# Redesigning a minibinder for *Spiroplasma* deoxycytidylate deaminase

The target is deoxycytidylate deaminase from *Spiroplasma*.

Target sequence: MTKHRDDFISWDEYFMAIAELNAMRSKDPQTQVGCVVVNNLNKIISSGYNGFPRGISNDDYPWERNSSDEFQNKYPYIVHAEMNAIVSSRDDLSGCDIYTTLFPCHQCTKVIIQAGIRHVYFGSNKYDGTPDNIAAKKMLTDVNITFSQKPPIKVKLIKNL

Starting binder sequence: SRFRMTEEDLRRRLRRLARRGASKSELVDVILEYSRRRFRLSDREVARYREDTLRRQDNWLEDFIEGRMPY

In silico complex, binder last:
Amino acid sequence: MTKHRDDFISWDEYFMAIAELNAMRSKDPQTQVGCVVVNNLNKIISSGYNGFPRGISNDDYPWERNSSDEFQNKYPYIVHAEMNAIVSSRDDLSGCDIYTTLFPCHQCTKVIIQAGIRHVYFGSNKYDGTPDNIAAKKMLTDVNITFSQKPPIKVKLIKNL
Amino acid sequence: SRFRMTEEDLRRRLRRLARRGASKSELVDVILEYSRRRFRLSDREVARYREDTLRRQDNWLEDFIEGRMPY
Repeated sequence: MTKHRDDFISWDEYFMAIAELNAMRSKDPQTQVGCVVVNNLNKIISSGYNGFPRGISNDDYPWERNSSDEFQNKYPYIVHAEMNAIVSSRDDLSGCDIYTTLFPCHQCTKVIIQAGIRHVYFGSNKYDGTPDNIAAKKMLTDVNITFSQKPPIKVKLIKNL
Repeated sequence: SRFRMTEEDLRRRLRRLARRGASKSELVDVILEYSRRRFRLSDREVARYREDTLRRQDNWLEDFIEGRMPY
């Protein structure tokens, strides 16, 4: 009797790789973030990456981050990957997990909580220890939402033409 | 009394300290004391954040001081 192969990737590897692939869609020149929201049957319910709101021309809004004029930077206009994934879903996200390439900011953490997400898996925790990061972690801990780092996954597209 | 330092006040102080040659560890300690008071962190939590931040080669400290958001 033929047996299954043993070198298949785990679900965590799969979802983190998809989140990384979603990040590759981001046009942000400094920081590309991607995420997926997954239910208890391992189905991807929603996905997202950071970018400007739907309908806005990416050529007409600023991608800078170092201007002294706040509104000449990207920050007033950018939508984070987590916000995009949650807002775009028409399905109930209660009890779902989120896999994201970067630990969510405190604003996205609020939306994650309100969506009923129960576990946050992240790749990078680059900003660990900032006040924003600490606020996010305290909110998650206070509502018993778990968060854990997953090993980094690199995704490379090899185009065979 | 209530803790009243804003994050903008913190950044202003950090920029002054950096111009005077403060080390990475000195700047991190100022940030963590702000966070300790704001969020009422335990000694264990502060020590963990300090160790993790100083171990990293990444430069979020510069981004934070300059007011640059993560993304």

The structures here are modelled, and every change in binding is predicted rather than measured.

## 1. R56->Q

Binder residue R56 sits in the loop between helices 3 and 4. In the template it comes near the target's N125 and K126 but makes little contact with either. The replacement keeps a polar side chain and removes the positive charge.

In the R56->Q variant, predicted recognition of the target is about equal to that of the template, which stays in place. Q56 also only grazes the target, now near D128 as well. An arginine that does so little probably has little to lose.

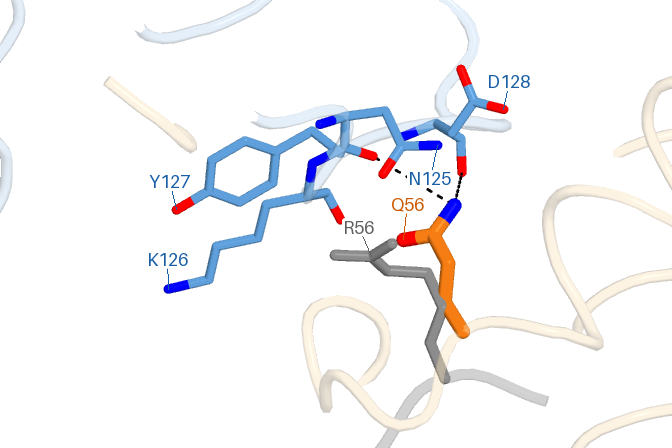
Close-up of R56->Q beside target residues N125, K126, Y127 and D128, with the old side chain in gray, the new one in orange and the target in blue. The close-ups each come from a single predicted structure, whose polar contacts are dashed; the description keeps to bonds found in a majority of the models.

## 2. S35->V

S35 lies on binder helix 2, close to the target's P131 and I134 but with only slight contact. Valine exchanges its small polar side chain for a branched, nonpolar one.

Computed S35->V vs. the template: negative for binding. The template is kept. V35 does pack against P131 and I134, as one would hope of a nonpolar residue, so the contacts do not explain the loss.

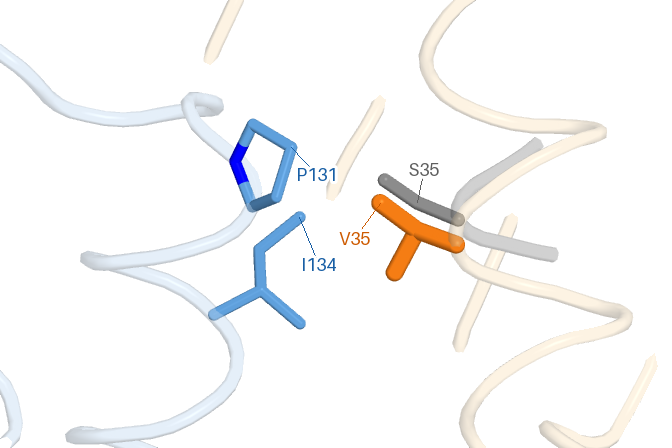
Close-up of S35->V beside target residues P131 and I134.

## 3. L32->Q and F39->Y

Both positions are on binder helix 2. L32 hardly meets the target's G129, while F39 packs against P131, I134 and A135. The pair of replacements makes one side chain polar and adds a hydroxyl to the other.

The thing to know about L32->Q with F39->Y is that together they are predicted to weaken the interaction with the target, so the template stands. Q32 gains a hydrogen bond to the backbone of G129, and Y39 keeps all three of F39's contacts. One possibility is that the added hydroxyl sits poorly against a nonpolar patch, but the two changes were not separated.

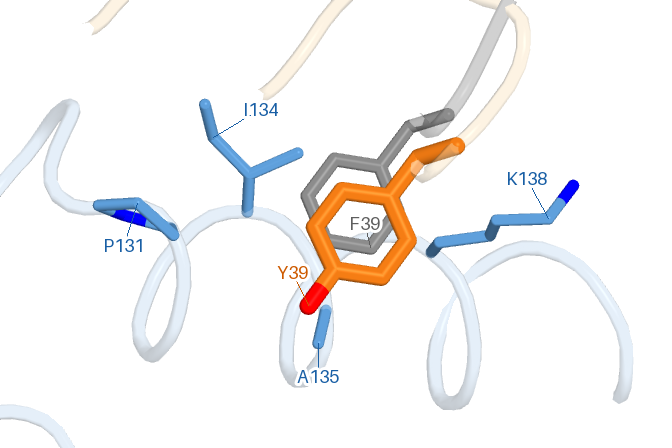
Close-up of F39->Y beside target residues P131, I134, A135 and K138.

## 4. M69->G and Y71->Q

These residues belong to the binder's C-terminal tail. M69 packs on the target's Y75 and bonds to it through its backbone. Y71 packs on T31, V33, H80 and L102, and hydrogen-bonds to E82 through its side chain and to H80 through its backbone.

The binder bearing M69->G and Y71->Q is predicted to outperform the template and replaces it. G69 keeps the backbone hydrogen bond to Y75. Q71 still packs on V33 and H80 and still bonds to E82, while adding a side-chain hydrogen bond to the backbone of A81 and a backbone one to K74. Glutamine's polar amide probably suits this part of the target, though the two changes share the credit.

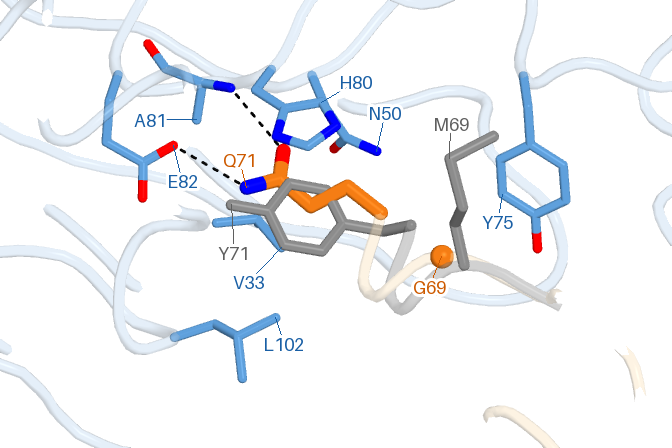
Close-up of M69->G and Y71->Q beside target residues V33, N50, Y75, H80, A81, E82 and L102.

## 5. R56->A

In the new template, binder residue R56 is more engaged: it hydrogen-bonds to the target's N125 and packs on N125 and K126. Alanine cuts the side chain back to a methyl group.

As a result of R56->A, predicted affinity decreases, and the template is retained. A56 merely skims N125, K126 and D128. The likely reason is the lost hydrogen bond and packing, which a methyl group cannot supply.

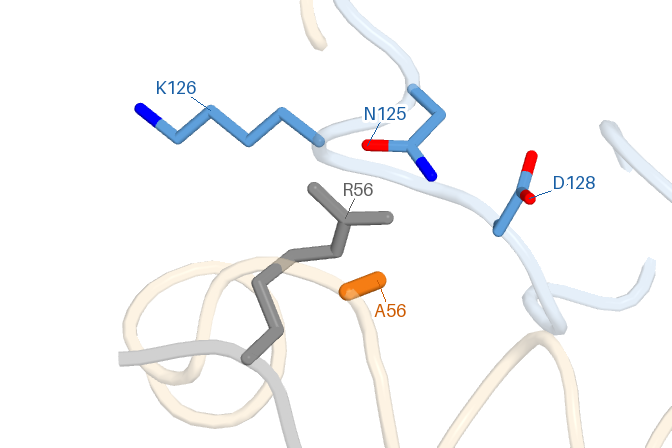
Close-up of R56->A beside target residues N125, K126 and D128.

## 6. G69->F

G69, in the binder's tail, has no side chain and meets the target through a backbone hydrogen bond to Y75. Phenylalanine puts a large aromatic ring there.

For the G69->F variant, the predicted binding affinity declines sharply, and the template remains. F69 keeps the backbone bond and also packs on Y75, so its own contacts do not account for the drop. Elsewhere, binder residue Y49 loses its hydrogen bond to the target's K137. The ring's bulk may be hard to accommodate, but that is only a guess.

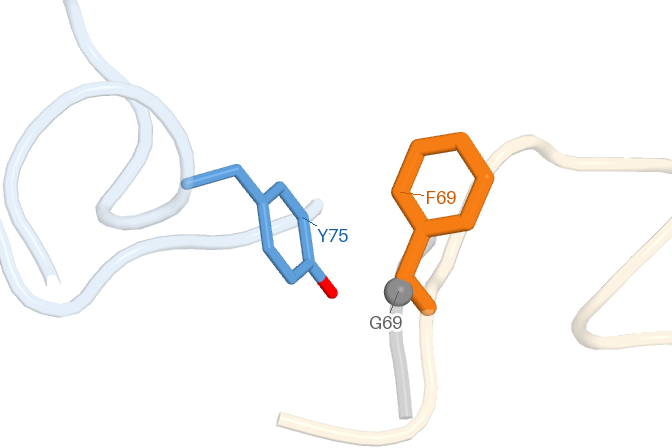
Close-up of G69->F beside target residue Y75.

## 7. F64->A

F64 lies on binder helix 4 and packs on the target's P131. Alanine removes the aromatic ring.

In the F64->A variant, predicted recognition of the target is much poorer than in the template, which is kept. A64 has only a faint contact with T130, and nearby Y49 no longer packs on D128 or G129. The simplest inference is that the ring's nonpolar surface against P131 matters.

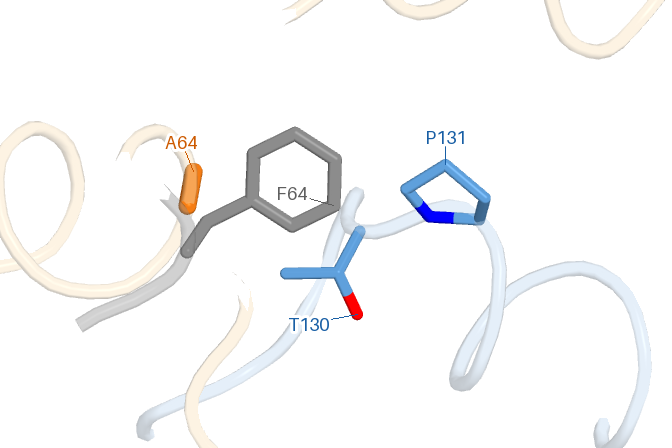
Close-up of F64->A beside target residues T130 and P131.

## 8. R68->P and Q71->Y

Both residues are in the binder's tail. R68 packs on the target's R65 and Y75 and hydrogen-bonds to N66, despite sitting near the like charge of R65. Q71 packs on V33 and H80 and hydrogen-bonds to E82 and to the backbones of A81 and K74.

Computed R68->P with Q71->Y vs. the template: strongly negative for binding. The template is unchanged. P68 keeps only the packing on Y75. Y71 packs more widely, reaching T31, L102 and C105, and bonds to the backbones of F103 and C105, but it gives up E82 and A81. Lost polar contacts are a plausible cause, though this pair cannot say which replacement costs more.

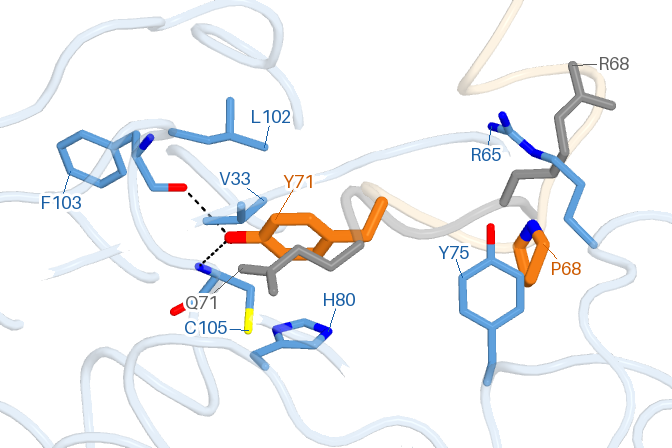
Close-up of R68->P and Q71->Y beside target residues V33, R65, Y75, H80, L102, F103 and C105.

## 9. R56->K

Binder residue R56 again starts with its hydrogen bond to the target's N125 and its packing on N125 and K126. Lysine keeps the positive charge on a different polar end group.

The thing to know about R56->K is that it is predicted to leave the interaction with the target about as it was, so the template stays. K56 hydrogen-bonds to the backbone of N125 instead, which may compensate for the lost packing.

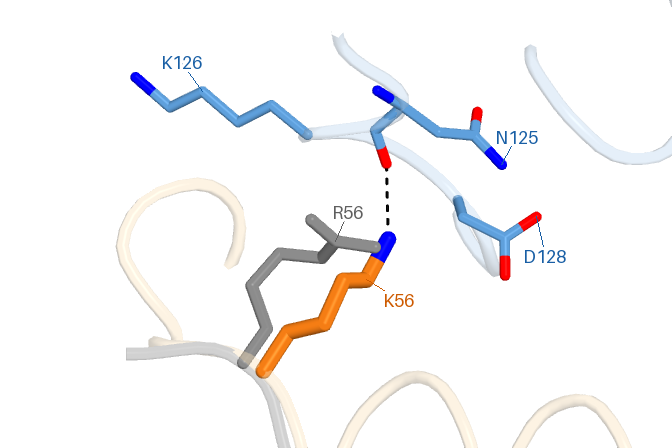
Close-up of R56->K beside target residues N125, K126 and D128.

## 10. E7->V

E7 is on binder helix 1, at the edge of the target's P131, with little contact. Valine replaces a charged side chain with a compact nonpolar one.

The binder bearing E7->V is predicted to outperform the template and becomes the new one. V7 packs on P131, a good match of nonpolar surfaces and the likely reason for the gain. Elsewhere, W60 now packs on K126 and F64 on T130, while Y49 loses its contacts with K137.

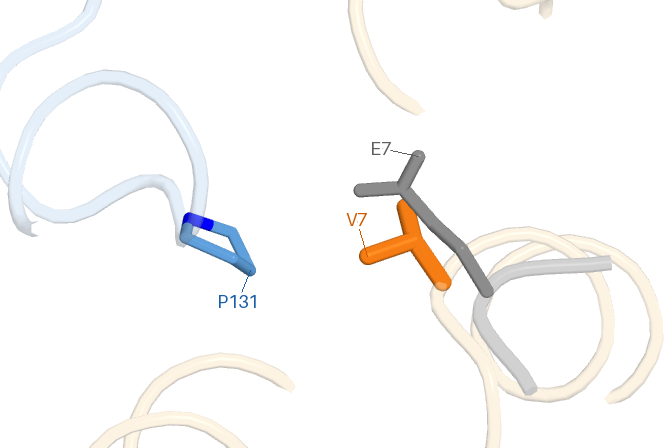
Close-up of E7->V beside target residue P131.

## 11. G69->F

This replacement returns on the updated template, where G69 in the binder's tail still holds the target's Y75 through its backbone.

As a result of G69->F, predicted affinity decreases, and the template is kept. F69 again retains the backbone bond and packs on Y75. This time binder residues R56 and N59 lose contacts with K126. The added packing does not pay here either, and bulk remains a possible but unproven reason.

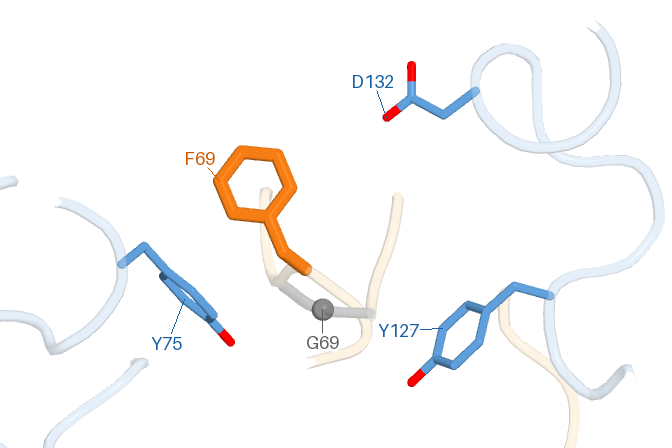
Close-up of G69->F beside target residues Y75, Y127 and D132.

## 12. Y49->L and P70->S

Y49, on binder helix 3, packs on the target's D128, G129 and I134. P70, in the tail, packs on H80, C105 and Y127. The replacements remove an aromatic ring at one site and introduce a small polar residue at the other.

For the variant with Y49->L and P70->S, the predicted binding affinity holds about steady, and the template is not replaced. L49 packs only on I134 and S70 only on Y127, and G69 loses its backbone bond to Y75. The contacts shrink without a matching penalty, which they do not explain.

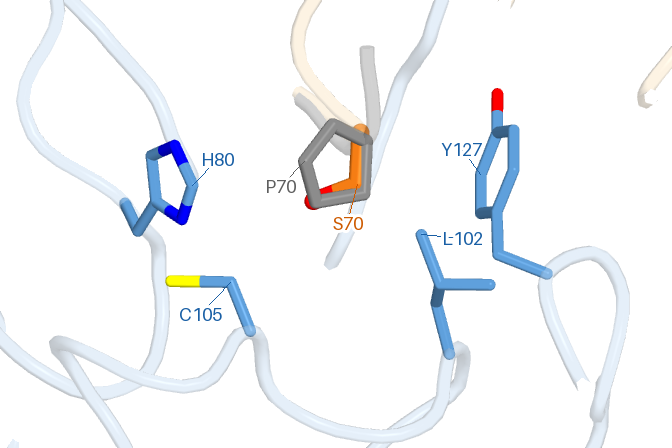
Close-up of P70->S beside target residues H80, L102, C105 and Y127.

## 13. Q71->Y

Here the tail's Q71 is changed alone. It packs on the target's V33 and H80 and hydrogen-bonds to E82, the backbone of A81 and, through its own backbone, K74.

In the Q71->Y variant, predicted recognition of the target is poorer than in the template, which stays. Y71 adds packing on T31 and N50 and keeps the bond to A81, but loses the one to E82. That lost polar partner is the likeliest cause, and the extra aromatic packing does not make up for it.

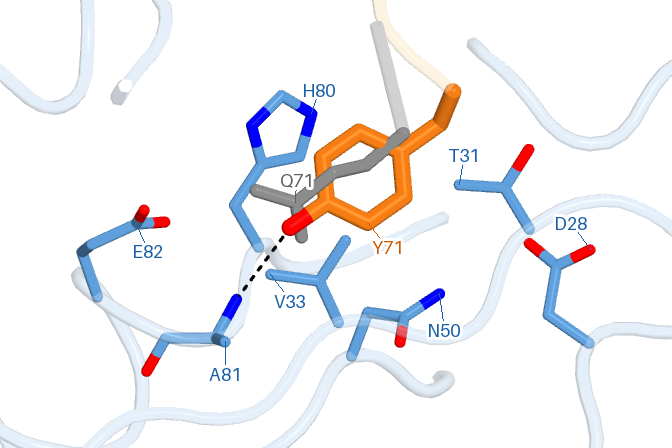
Close-up of Q71->Y beside target residues D28, T31, V33, N50, H80, A81 and E82.

## 14. T53->K

T53 is on binder helix 3, near the target's D128 but scarcely in contact. Lysine is longer and positively charged.

Computed T53->K vs. the template: positive for binding. This design becomes the template. K53 hydrogen-bonds to the backbones of K126 and D128, which the shorter threonine did not do, and its charge should also suit the acidic D128. Nearby, S35 now bonds to the backbone of G129 and Y49 to K137.

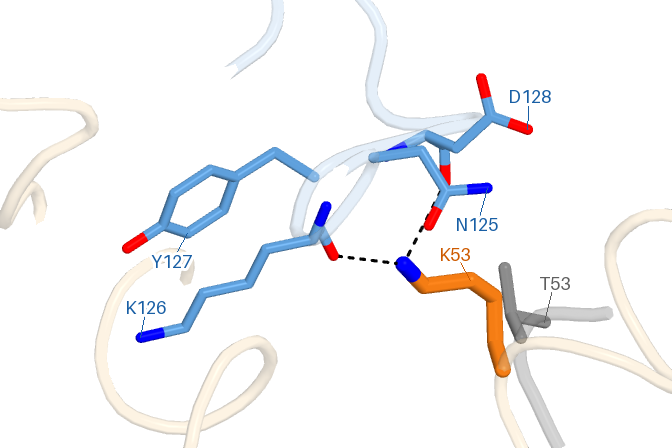
Close-up of T53->K beside target residues N125, K126, Y127 and D128.

## 15. W60->F and D63->S

Both residues are on binder helix 4. W60 packs on the target's K126, Y127 and T130. D63 forms salt bridges with R65 and K126, and hydrogen-bonds to and packs on Y127.

The thing to know about W60->F with D63->S is that the pair is predicted to weaken the interaction with the target, so the template is retained. F60 keeps all three of tryptophan's contacts. S63 holds a hydrogen bond to R65 and its packing on Y127, but has no charge to offer R65 or K126. The lost salt bridges are the likelier reason, though the changes were made together.

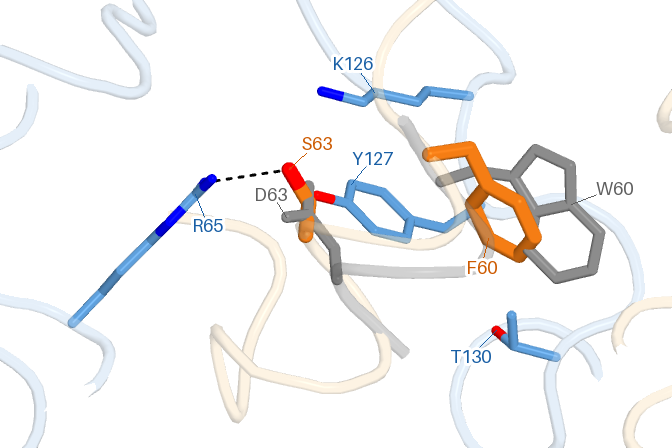
Close-up of W60->F and D63->S beside target residues R65, K126, Y127 and T130.

## 16. Y49->L

Y49 is now changed alone. On binder helix 3, it packs on the target's D128, G129 and I134 and hydrogen-bonds to K137.

The binder bearing Y49->L is predicted to perform about like the template, which stays. L49 packs on D128 and G129 but loses I134 and the bond to K137. Leucine's remaining nonpolar contact may be enough here.

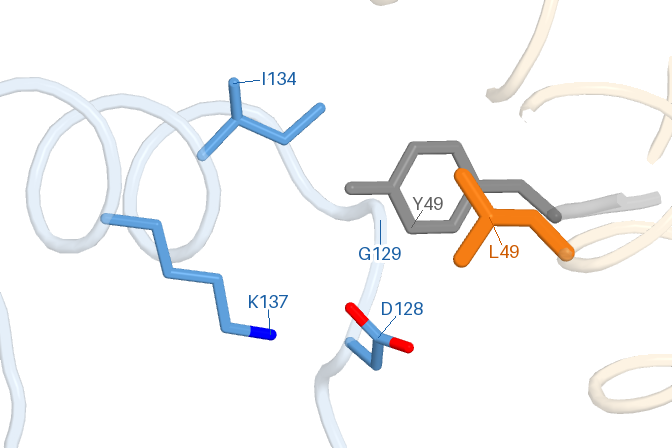
Close-up of Y49->L beside target residues D128, G129, I134 and K137.

## The best design and what this target wants

The best design carries M69->G, Y71->Q, E7->V and T53->K, and is predicted to bind far better than the starting binder.

Final binder sequence: SRFRMTVEDLRRRLRRLARRGASKSELVDVILEYSRRRFRLSDREVARYREDKLRRQDNWLEDFIEGRGPQ

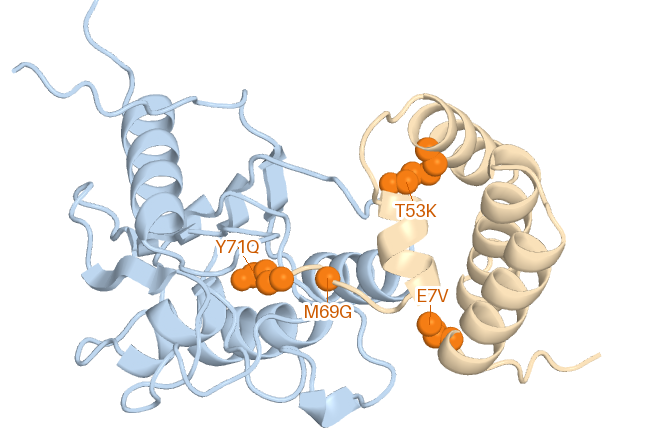
The whole final complex, with the target in pale blue, the binder in pale orange and the side chains that differ from the start as orange spheres.

The predictions favor a nonpolar face against the target's P131. Binder position 64 needs its aromatic ring, and position 7 gains from a small nonpolar side chain. Phenylalanine at 39 looks worth keeping, though its only test was a joint one. More nonpolar surface is not always better, since valine at 35 is predicted to hurt.

Around the target's K126 and D128, the predictions favor side chains that reach and bond. Lysine serves well at 53. Position 56 accepts arginine or lysine, and glutamine cost nothing in the starting binder, but alanine is too short. An acid at 63 suits the positively charged R65 and K126, although it was tested only alongside a change at 60. Position 49 tolerates either tyrosine or leucine.

In the tail, glutamine at 71 is favored over tyrosine, probably for its bond to E82. Glycine at 69 is clearly favored over phenylalanine. Arginine at 68 is best left alone, with the caution that proline was tried there only together with a change at 71.

The things to avoid are trimming side chains that already hold the target, giving up polar partners for extra packing, and adding bulk at 69.